# Tuning a minibinder against a polyketide synthase thioesterase domain

The starting design is a 66-residue helical minibinder set against a polyketide synthase thioesterase domain-containing protein from Amycolatopsis.

Target sequence: MTAAGVRPPLVHKLGSGGTGRGLVALPPAGGGILPYLGLAGSLVRHGDVHALRAAGLADGEEPDTDVPAMVARCLDAILALPSPPDALVGWSLGGVLAWEVAARLAERSGHAAAVVLIDSFVALPSGSGLEAFTEAIEDTLPRTASEAERARFRRTAEAHVHAAAKHAVTVHYDGPALLLACADGPESRQRADWTRLSARLTTRVIEGGHFEVLGPARLPATAGHVEDFLRQVFANGGEPIGGKTWTT

Starting binder: KKFDADAFLDAVHDKFGISDDEVRLIKIFLSNNPDFDIDDLLDILEDEFGGEPAEELREIYRDFMR

The two are predicted to dock like this:
């Protein structure tokens, strides 16, 4: 048995806008891509859209247990794409991964992808509700999921929340970036923390909470901010990165 | 002949109990991406839900395509 024959793919293509640009969504805590499907419908207007899932969701997989390991796995998956991304998008932990991966890609290739942070934190606030966050993630499973499937999903979510809790972003990033900070959270501190890491960060406060920001009620506002940002960046940025092959 | 994505997703919701919000997001995605291959959507759902729920989704899909 080869590992390829057992392991489902980490990368899912969600559509193509025919612009020559590439956009990649990075997994939130819990590792699924379903939270991005609404936003991806808007993102396809701006290029080819891929979403990464995290390891640990399929039978026989182990979750990554620290952010550096998650960054390495996401980077490997992105380097396997035919061309470098023009934008990296992440909600929650996914924004941390997007930032860290963007920094690695810029160092490697000199290209600076746009980064979109959707209610992500440089470091989780003190007293973050680990169990409540894990339970909110677990609630996305169908009611018919087996106890073994629920346990696997919960173990992966717990590993990710623990990994996020012990990580603080320290890398500066010079590419264009957007932070959408949810009004129900500590948005003032959140915005200040990210601003220390970038001179090119645009911040916006958006109504609602962490788990509503990509939900149907808030999606129009969230997508509007992201699309406005992408239009501005792509208009100013010259030729698409995604239309070029990787350079060393 | 024509695949009714809304009817399919309503049947999935009724049988699996995926959240109303998830159904609405998938419908929004398909509305904005009308040429998206439903087999690819099923692959995504299989990755998210695991084996037994994914097989039930494929049975529902096969019934809708008959």
């Amino acid at each position: 048995m080869t590992a390829a024959g057992v392991r489902p793919p980490l990368v899912h293509k969600l559509g193509s806008g025919g612009t020559g640009r590439g956009l990649v969504a990075l997994p939130p805590a819990g590792g699924g891509i379903l939270p991005y499907l609404g936003l991806a419908g808007s993102l396809v207007r701006h290029g080819d859209v891929h979403a990464l899932r995290a390891a640990g969701l399929a039978d026989g997989e182990e979750p990554d247990t620290d952010v550096p390991a998650m960054v390495a796995r996401c980077l490997d998956a992105i380097l396997a794409l035919p061309s470098p991304p023009d934008a990296l998008v992440g909600w929650s932990l996914g924004g941390v991964l997007a930032w860290e991966v963007a920094a690695r890609l810029a160092e490697r290739s000199g290209h600076a992808a746009a980064v979109v942070l959707i209610d992500s934190f440089v470091a989780l606030p003190s007293g973050s509700g680990l169990e409540a966050f894990t339970e909110a993630i677990e609630d996305t499973l169908p009611r018919t999921a087996s106890e073994a499937e629920r346990a696997r999903f919960r173990r992966t979510a717990e590993a990710h929340v623990h990994a996020a809790a012990k990580h603080a972003v320290t890398v500066h990033y010079d590419g264009p970036a957007l932070l959408l900070a949810c009004a129900d959270g500590p948005e003032s501190r959140q915005r200040a923390d990210w601003t220390r890491l970038s001179a090119r960060l645009t911040t916006r406060v958006i109504e609602g909470g962490h788990f509503e920001v990509l939900g149907p009620a808030r999606l129009p506002a969230t997508a509007g901010h992201v699309e406005d940002f992408l239009r501005q960046v792509f208009a100013n940025g010259g030729e698409p990165i995604g239309g070029k092959t990787w350079t060393t | 002949k024509k695949f009714d994505a809304d009817a399919f997703l309503d049947a999935v919701h009724d049988k699996f109990g995926i959240s109303d919000d998830e159904v609405r997001l998938i419908k929004i995605f398909l509305s904005n991406n009308p040429d998206f291959d439903i087999d690819d959507l099923l692959d995504i759902l299989e990755d998210e839900f695991g084996g037994e729920p994914a097989e039930e989704l494929r049975e529902i899909y096969r019934d809708f395509m008959r």

The binder's second helix lays L25 against target G215 and P216, and F29 against target L14, L37 and A40. Its third helix meets target H12, R53 and G32 to L34, while its first and fourth approach the target loop around P142.

Every structure and outcome here comes from prediction, and nothing has been measured. Each round mutates the parent sequence, meaning the best design so far.

## 1. E48D

Binder E48, in helix 3, touches target G32 and L34 and hydrogen bonds to the target I33 backbone. How does E48D rate?

Beneficial, by prediction, and it becomes the parent sequence. D48 hydrogen bonds to the backbone of both target I33 and L34. The charge is unchanged, so the shorter side chain probably positions its carboxylate better.

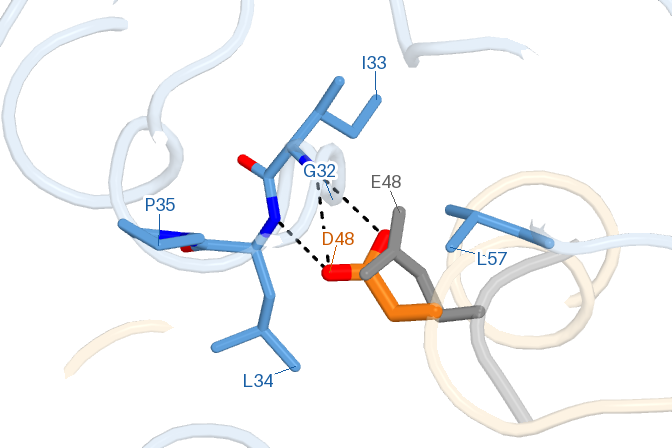
E48D beside target G32, I33 and L34, with the old side chain gray, the new one orange and target residues blue. The close-ups each come from a single predicted structure, whose polar contacts are dashed; the text goes by what most predictions agree on, which may be fewer bonds.

## 2. D47E/F49I/E56M

Binder D47 pairs with target H12 and R53, F49 touches target L34 and P142, and E56 hydrogen bonds to target T144. Does the binder attach better after D47E/F49I/E56M?

No, it is predicted to attach less well, and the variant is dropped. E47 keeps its partners, but I49 loses target L34 and M56 loses target T144. These losses may add up, though no single mutation can be blamed.

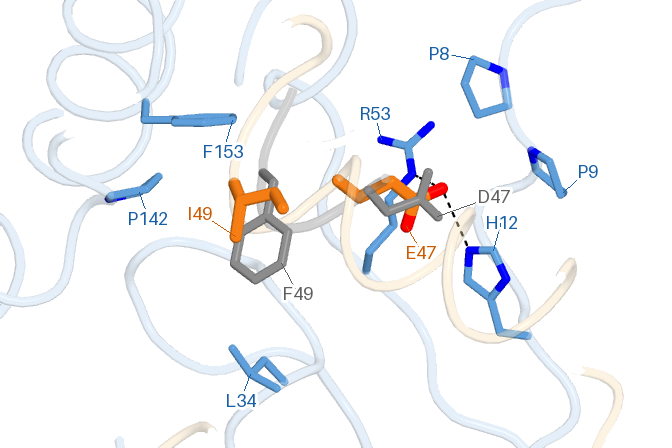
D47E and F49I with target H12, L34, R53 and P142.

## 3. D14E/K15E

Binder D14 and K15, in helix 1, only graze target R143. Should D14E/K15E bind worse than the parent sequence?

No, predicted binding is about the same, so the parent stays. Both glutamates remain peripheral, which may explain why a charge reversal matters little.

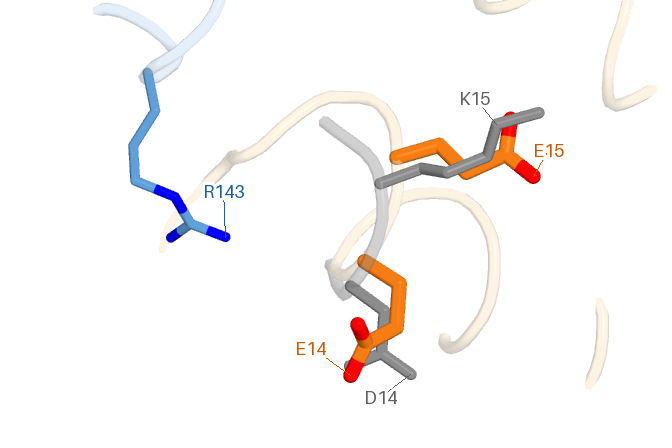
D14E and K15E near target R143.

## 4. L25T

Binder L25 rests on target G215 and P216. What does L25T do for binding?

It is predicted to be harmful and is not kept. T25 touches the same residues, so the contacts alone don't explain this. A smaller, more polar side chain may cover this nonpolar surface less well.

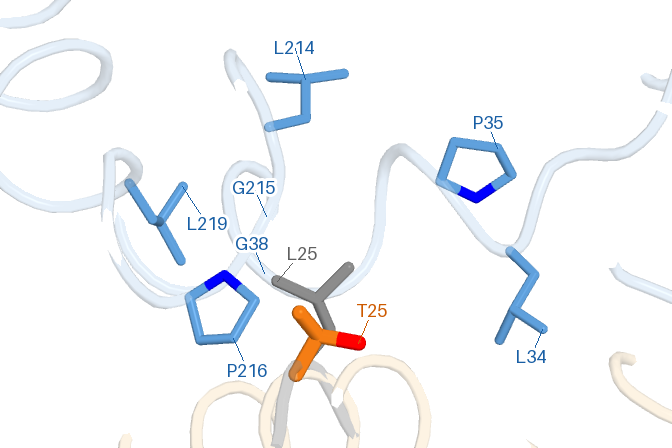
L25T with target L34, P35, G215 and P216.

## 5. D48I/E52Y

Binder D48 holds the target backbone at I33 and L34, while the backbone of E52, in helix 4, hydrogen bonds to target E149. Does D48I/E52Y improve attachment?

No, predicted attachment is far worse, and the parent stands. I48 still touches target L34, but its side chain cannot hydrogen bond. Y52 and neighboring binder G51 both lose target E149. Stripping polar anchors from both sites is the likely cost.

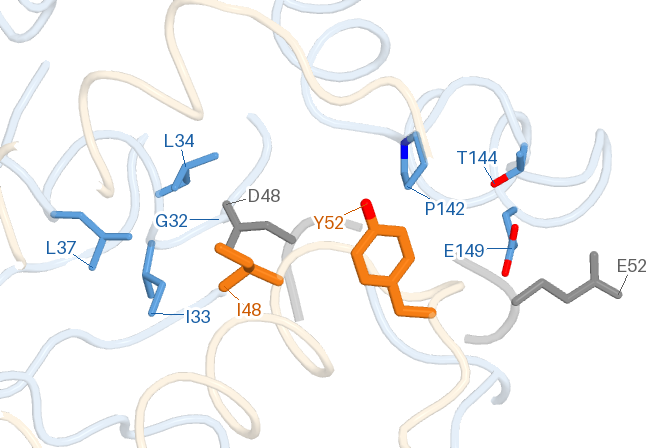
D48I and E52Y with target I33, L34, P142 and E149.

## 6. D21V/L25W/N32Q

Along helix 2, D21 touches target P216, L25 target G215 and P216, and N32 target G41. Should we expect weaker binding from D21V/L25W/N32Q?

Yes, it is predicted to be far weaker and is discarded. V21 and Q32 keep their partners, but W25 moves to target L34, P35 and L214, and binder F16 loses target P142. The bulky ring may unseat the binder, although its effect is not isolated.

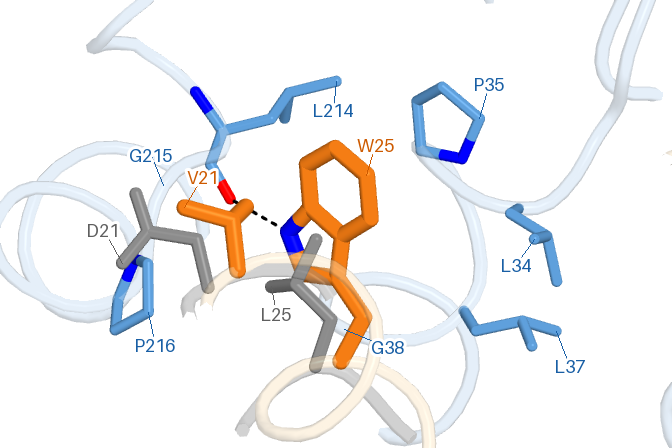
L25W and D21V with target L34, P35, L214 and P216.

## 7. S19K/G51E

Binder S19, in a loop, has no lasting target contact, while G51 in helix 4 hydrogen bonds through its backbone to target E149. How should we rate S19K/G51E?

Beneficial in the prediction, so both mutations join the parent sequence. K19 reaches target D139. E51 keeps the backbone bond and touches target T2, despite sitting near the like charge of target E149. The longer reach of either side chain could account for the gain.

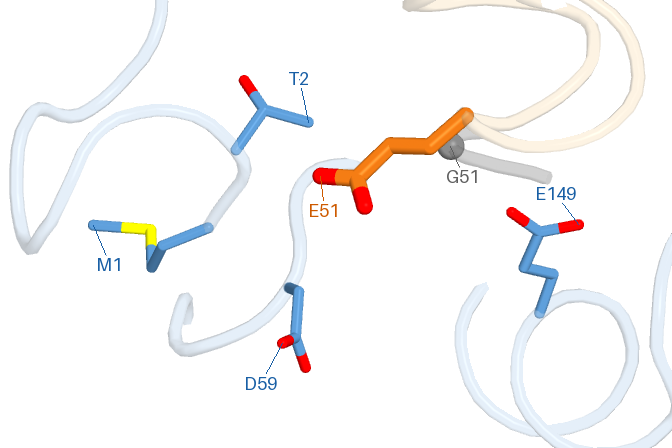
G51E with target T2, D59 and E149.

## 8. K15R/F29E/N32L

Binder K15 brushes target R143, F29 covers target L14, L37 and A40, and N32 meets target G41. Does K15R/F29E/N32L attach better?

No, its computed binding is far worse, and it is set aside. The binder cannot be placed reliably, so its new contacts are unknown. A plausible cause is the charged glutamate facing a hydrophobic patch, though the other mutations may contribute.

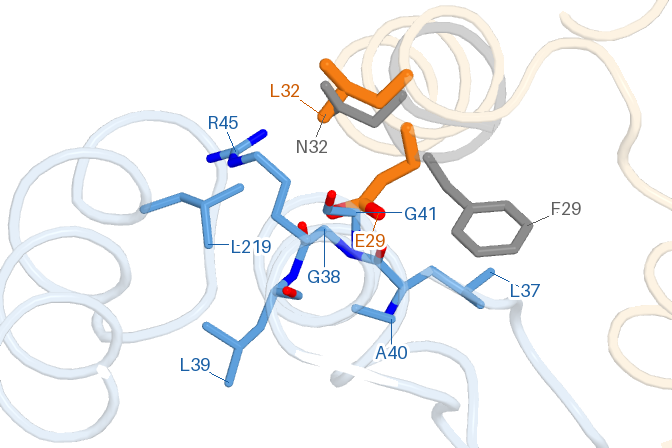
F29E and N32L laid onto the earlier design's pose, near target L37, A40 and G41.

## 9. F16V/N32K/E52S

Binder F16, ending helix 1, leans on target P142. N32 touches target G41, and E52 lies near the like-charged target E149. Should F16V/N32K/E52S bind worse than the parent sequence?

No, it is predicted to bind better, and all three mutations carry forward. V16 keeps target P142 and adds backbone hydrogen bonds with target R143 and T144. K32 hydrogen bonds to target S42, and S52 replaces repulsion with a hydrogen bond to target E149. A closer fit to the loop and better polar pairing may both help.

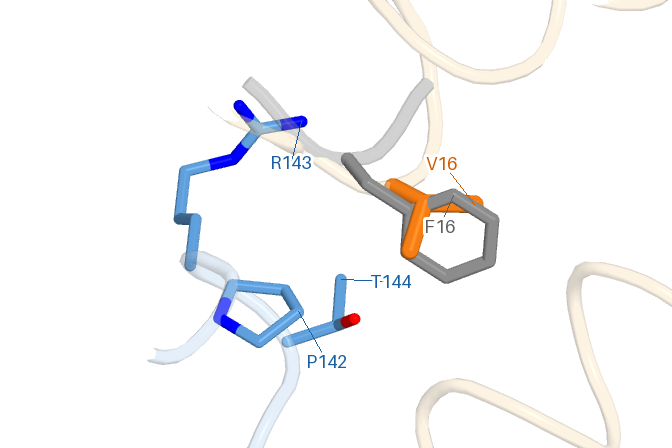
F16V with target P142, R143 and T144.

## 10. K19I/D47Q/F49V

Binder K19 now only skims target D139 to L141. D47 forms a salt bridge with target R53, and F49 spans target L34 and P142. How does K19I/D47Q/F49V rate?

Neutral, by prediction, and it is not adopted. I19 meets target T140, Q47 hydrogen bonds to target R53, and V49 keeps only target P142. The new contacts may offset the losses, which include backbone bonds to target R143.

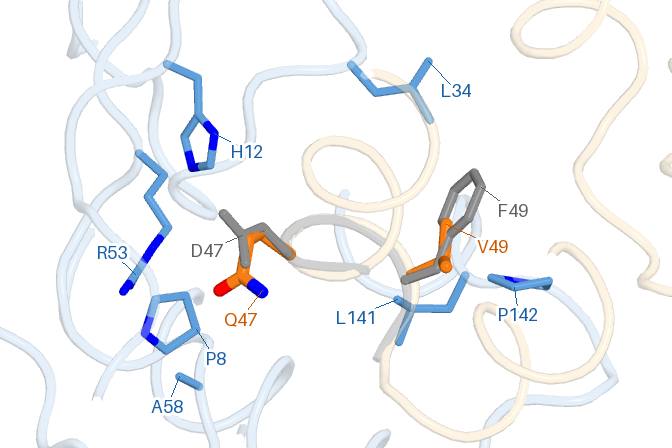
D47Q and F49V with target P8, L34, R53 and P142.

## 11. I38Y

Binder I38, in helix 3, makes no consistent target contact. Does I38Y help the binder attach?

No, modelled attachment is about as before, and the parent stays. Y38 finds no partner either, which probably explains the result.

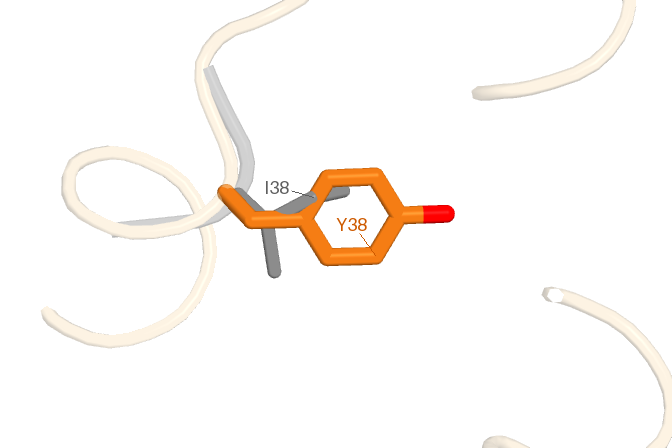
I38Y, with no target residue close enough to draw.

## 12. D21Y/V23I

In helix 2, D21 touches target P216, while V23 is off the interface. Should D21Y/V23I bind worse?

No, it is expected to match the parent sequence, which is retained. Y21 lies on target G215 and P216 and hydrogen bonds to the target F211 backbone, while I23 stays uninvolved. Binder L45 loses target L34, so gains and losses may cancel.

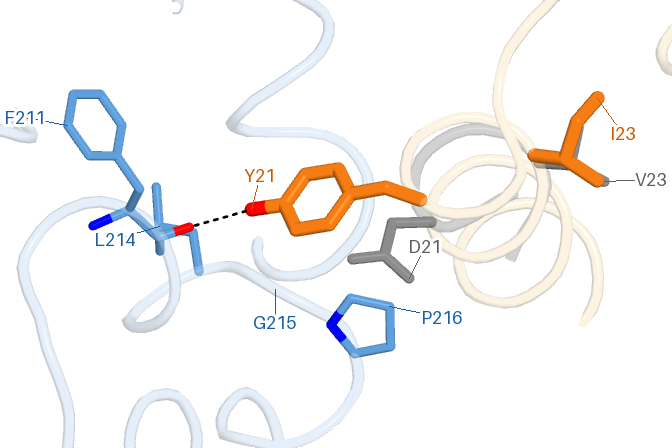
D21Y and V23I with target F211, G215 and P216.

## 13. D43E/F49W/E51R

Binder D43 grazes target H12, and F49 touches target L34 and P142. E51 now bonds to the target D59 backbone and pairs with target R152. What is the verdict on D43E/F49W/E51R?

The predicted effect is neutral, so nothing carries forward. E43 and W49 keep the same neighbors. R51 gives up target D59 and R152 but retains its backbone bond to target E149. Relief from repulsion there may compensate.

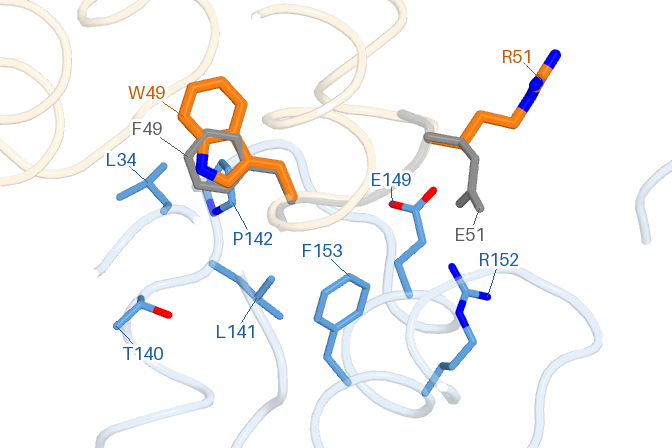
F49W and E51R with target L34, P142, E149 and R152.

## 14. R24E

Binder R24, in helix 2, lies against target P216. Is attachment better after R24E?

No, it is predicted to be much the same, and arginine stays. E24 also touches target P216, suggesting that this contact depends little on charge.

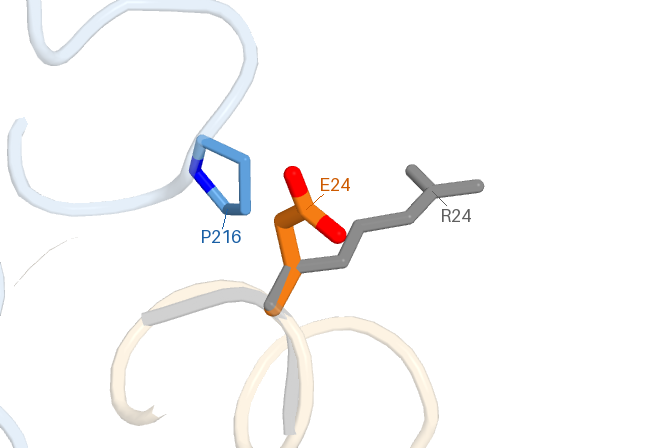
R24E beside target P216.

## 15. E56Q

Binder E56, in helix 4, touches target T144. Should E56Q weaken binding?

No, computed binding is about level, and the parent is unchanged. Q56 adds a hydrogen bond to target T144 while binder P53 loses touch with that residue, perhaps an even trade.

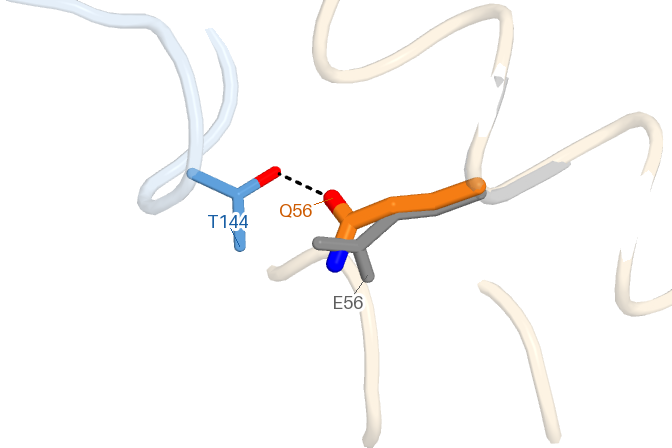
E56Q beside target T144.

## 16. G17E/D21M/N33T

In the binder's loops, G17 shares a backbone hydrogen bond with target R143 and N33 touches target V44. Binder D21 rests on target P216. How does G17E/D21M/N33T rate?

Neutral in the model, and it is passed over. M21 and T33 keep their contacts. E17 forms a salt bridge with target R143, possibly making up for backbone bonds lost along that target loop.

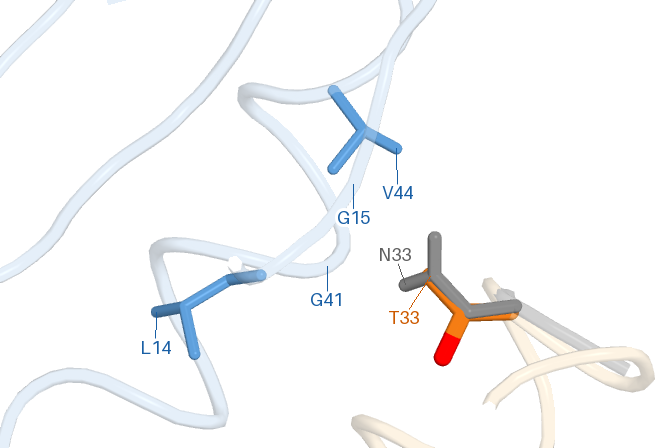
N33T with target L14, G15, G41 and V44.

## 17. A5P

Binder A5, in helix 1, has no regular target partner. Does A5P attach better?

No, predicted attachment is about as before, so alanine stays. P5 is also off the interface. Proline often disrupts helices, but may be tolerated this near the start of one.

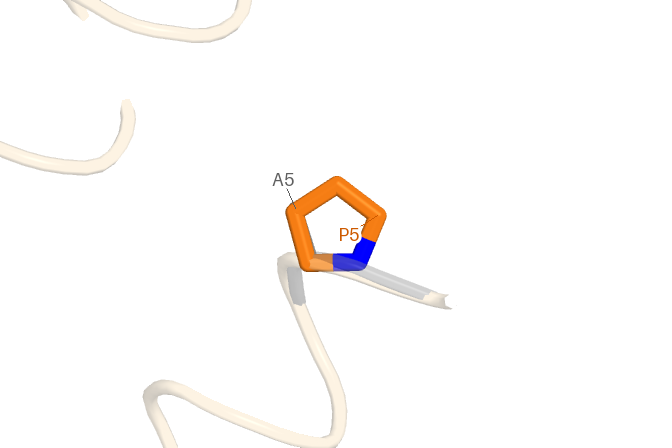
A5P, with no target residue near enough to show.

## 18. D20S/E56Q

Binder D20, in helix 2, lacks a stable target contact, and E56 touches target T144. Should D20S/E56Q bind worse than the parent sequence?

No, it is predicted to bind about equally, and the parent stands. S20 gains no partner, and Q56 makes the same trade at target T144 as in round 15, suggesting that D20S adds little.

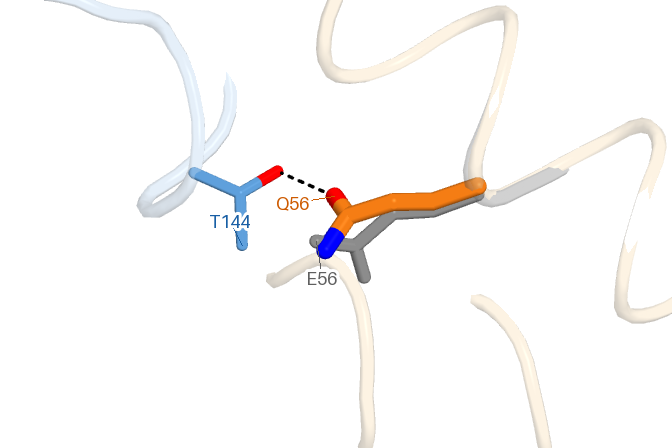
E56Q next to target T144.

## What this target wants from a binder

The best design comes from round 9 and carries F16V/S19K/N32K/E48D/G51E/E52S. It is predicted to bind far better than the start, with a confidently modelled interface.

Final binder: KKFDADAFLDAVHDKVGIKDDEVRLIKIFLSKNPDFDIDDLLDILEDDFGESPAEELREIYRDFMR

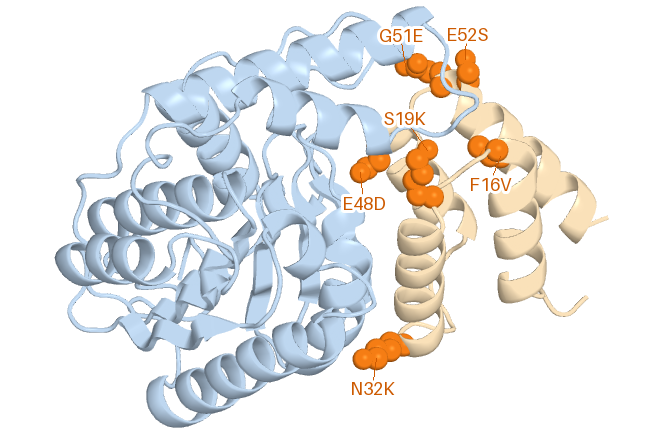
The final complex, with the target pale blue, the binder pale orange and side chains that differ from the start as orange spheres.

The predictions most clearly favor aspartate at binder position 48, where a short carboxylate meets the target backbone at I33 and L34. They also favor leucine at 25, a medium-sized hydrophobic side chain over target G215 and P216. Phenylalanine at 29 looks worth keeping against target L14, L37 and A40.

Grouped mutations support valine at binder position 16 beside the target P142 loop, lysine at 32 near target S42, and serine at 52 facing target E149. Binder K19 and E51 are likewise favored only as a pair. Position 24 accepts either charge, and changes away from the interface gain nothing evident.

The predictions argue against threonine at binder position 25 and, less directly, against tryptophan there, a charge at 29 or a hydrophobic side chain at 48.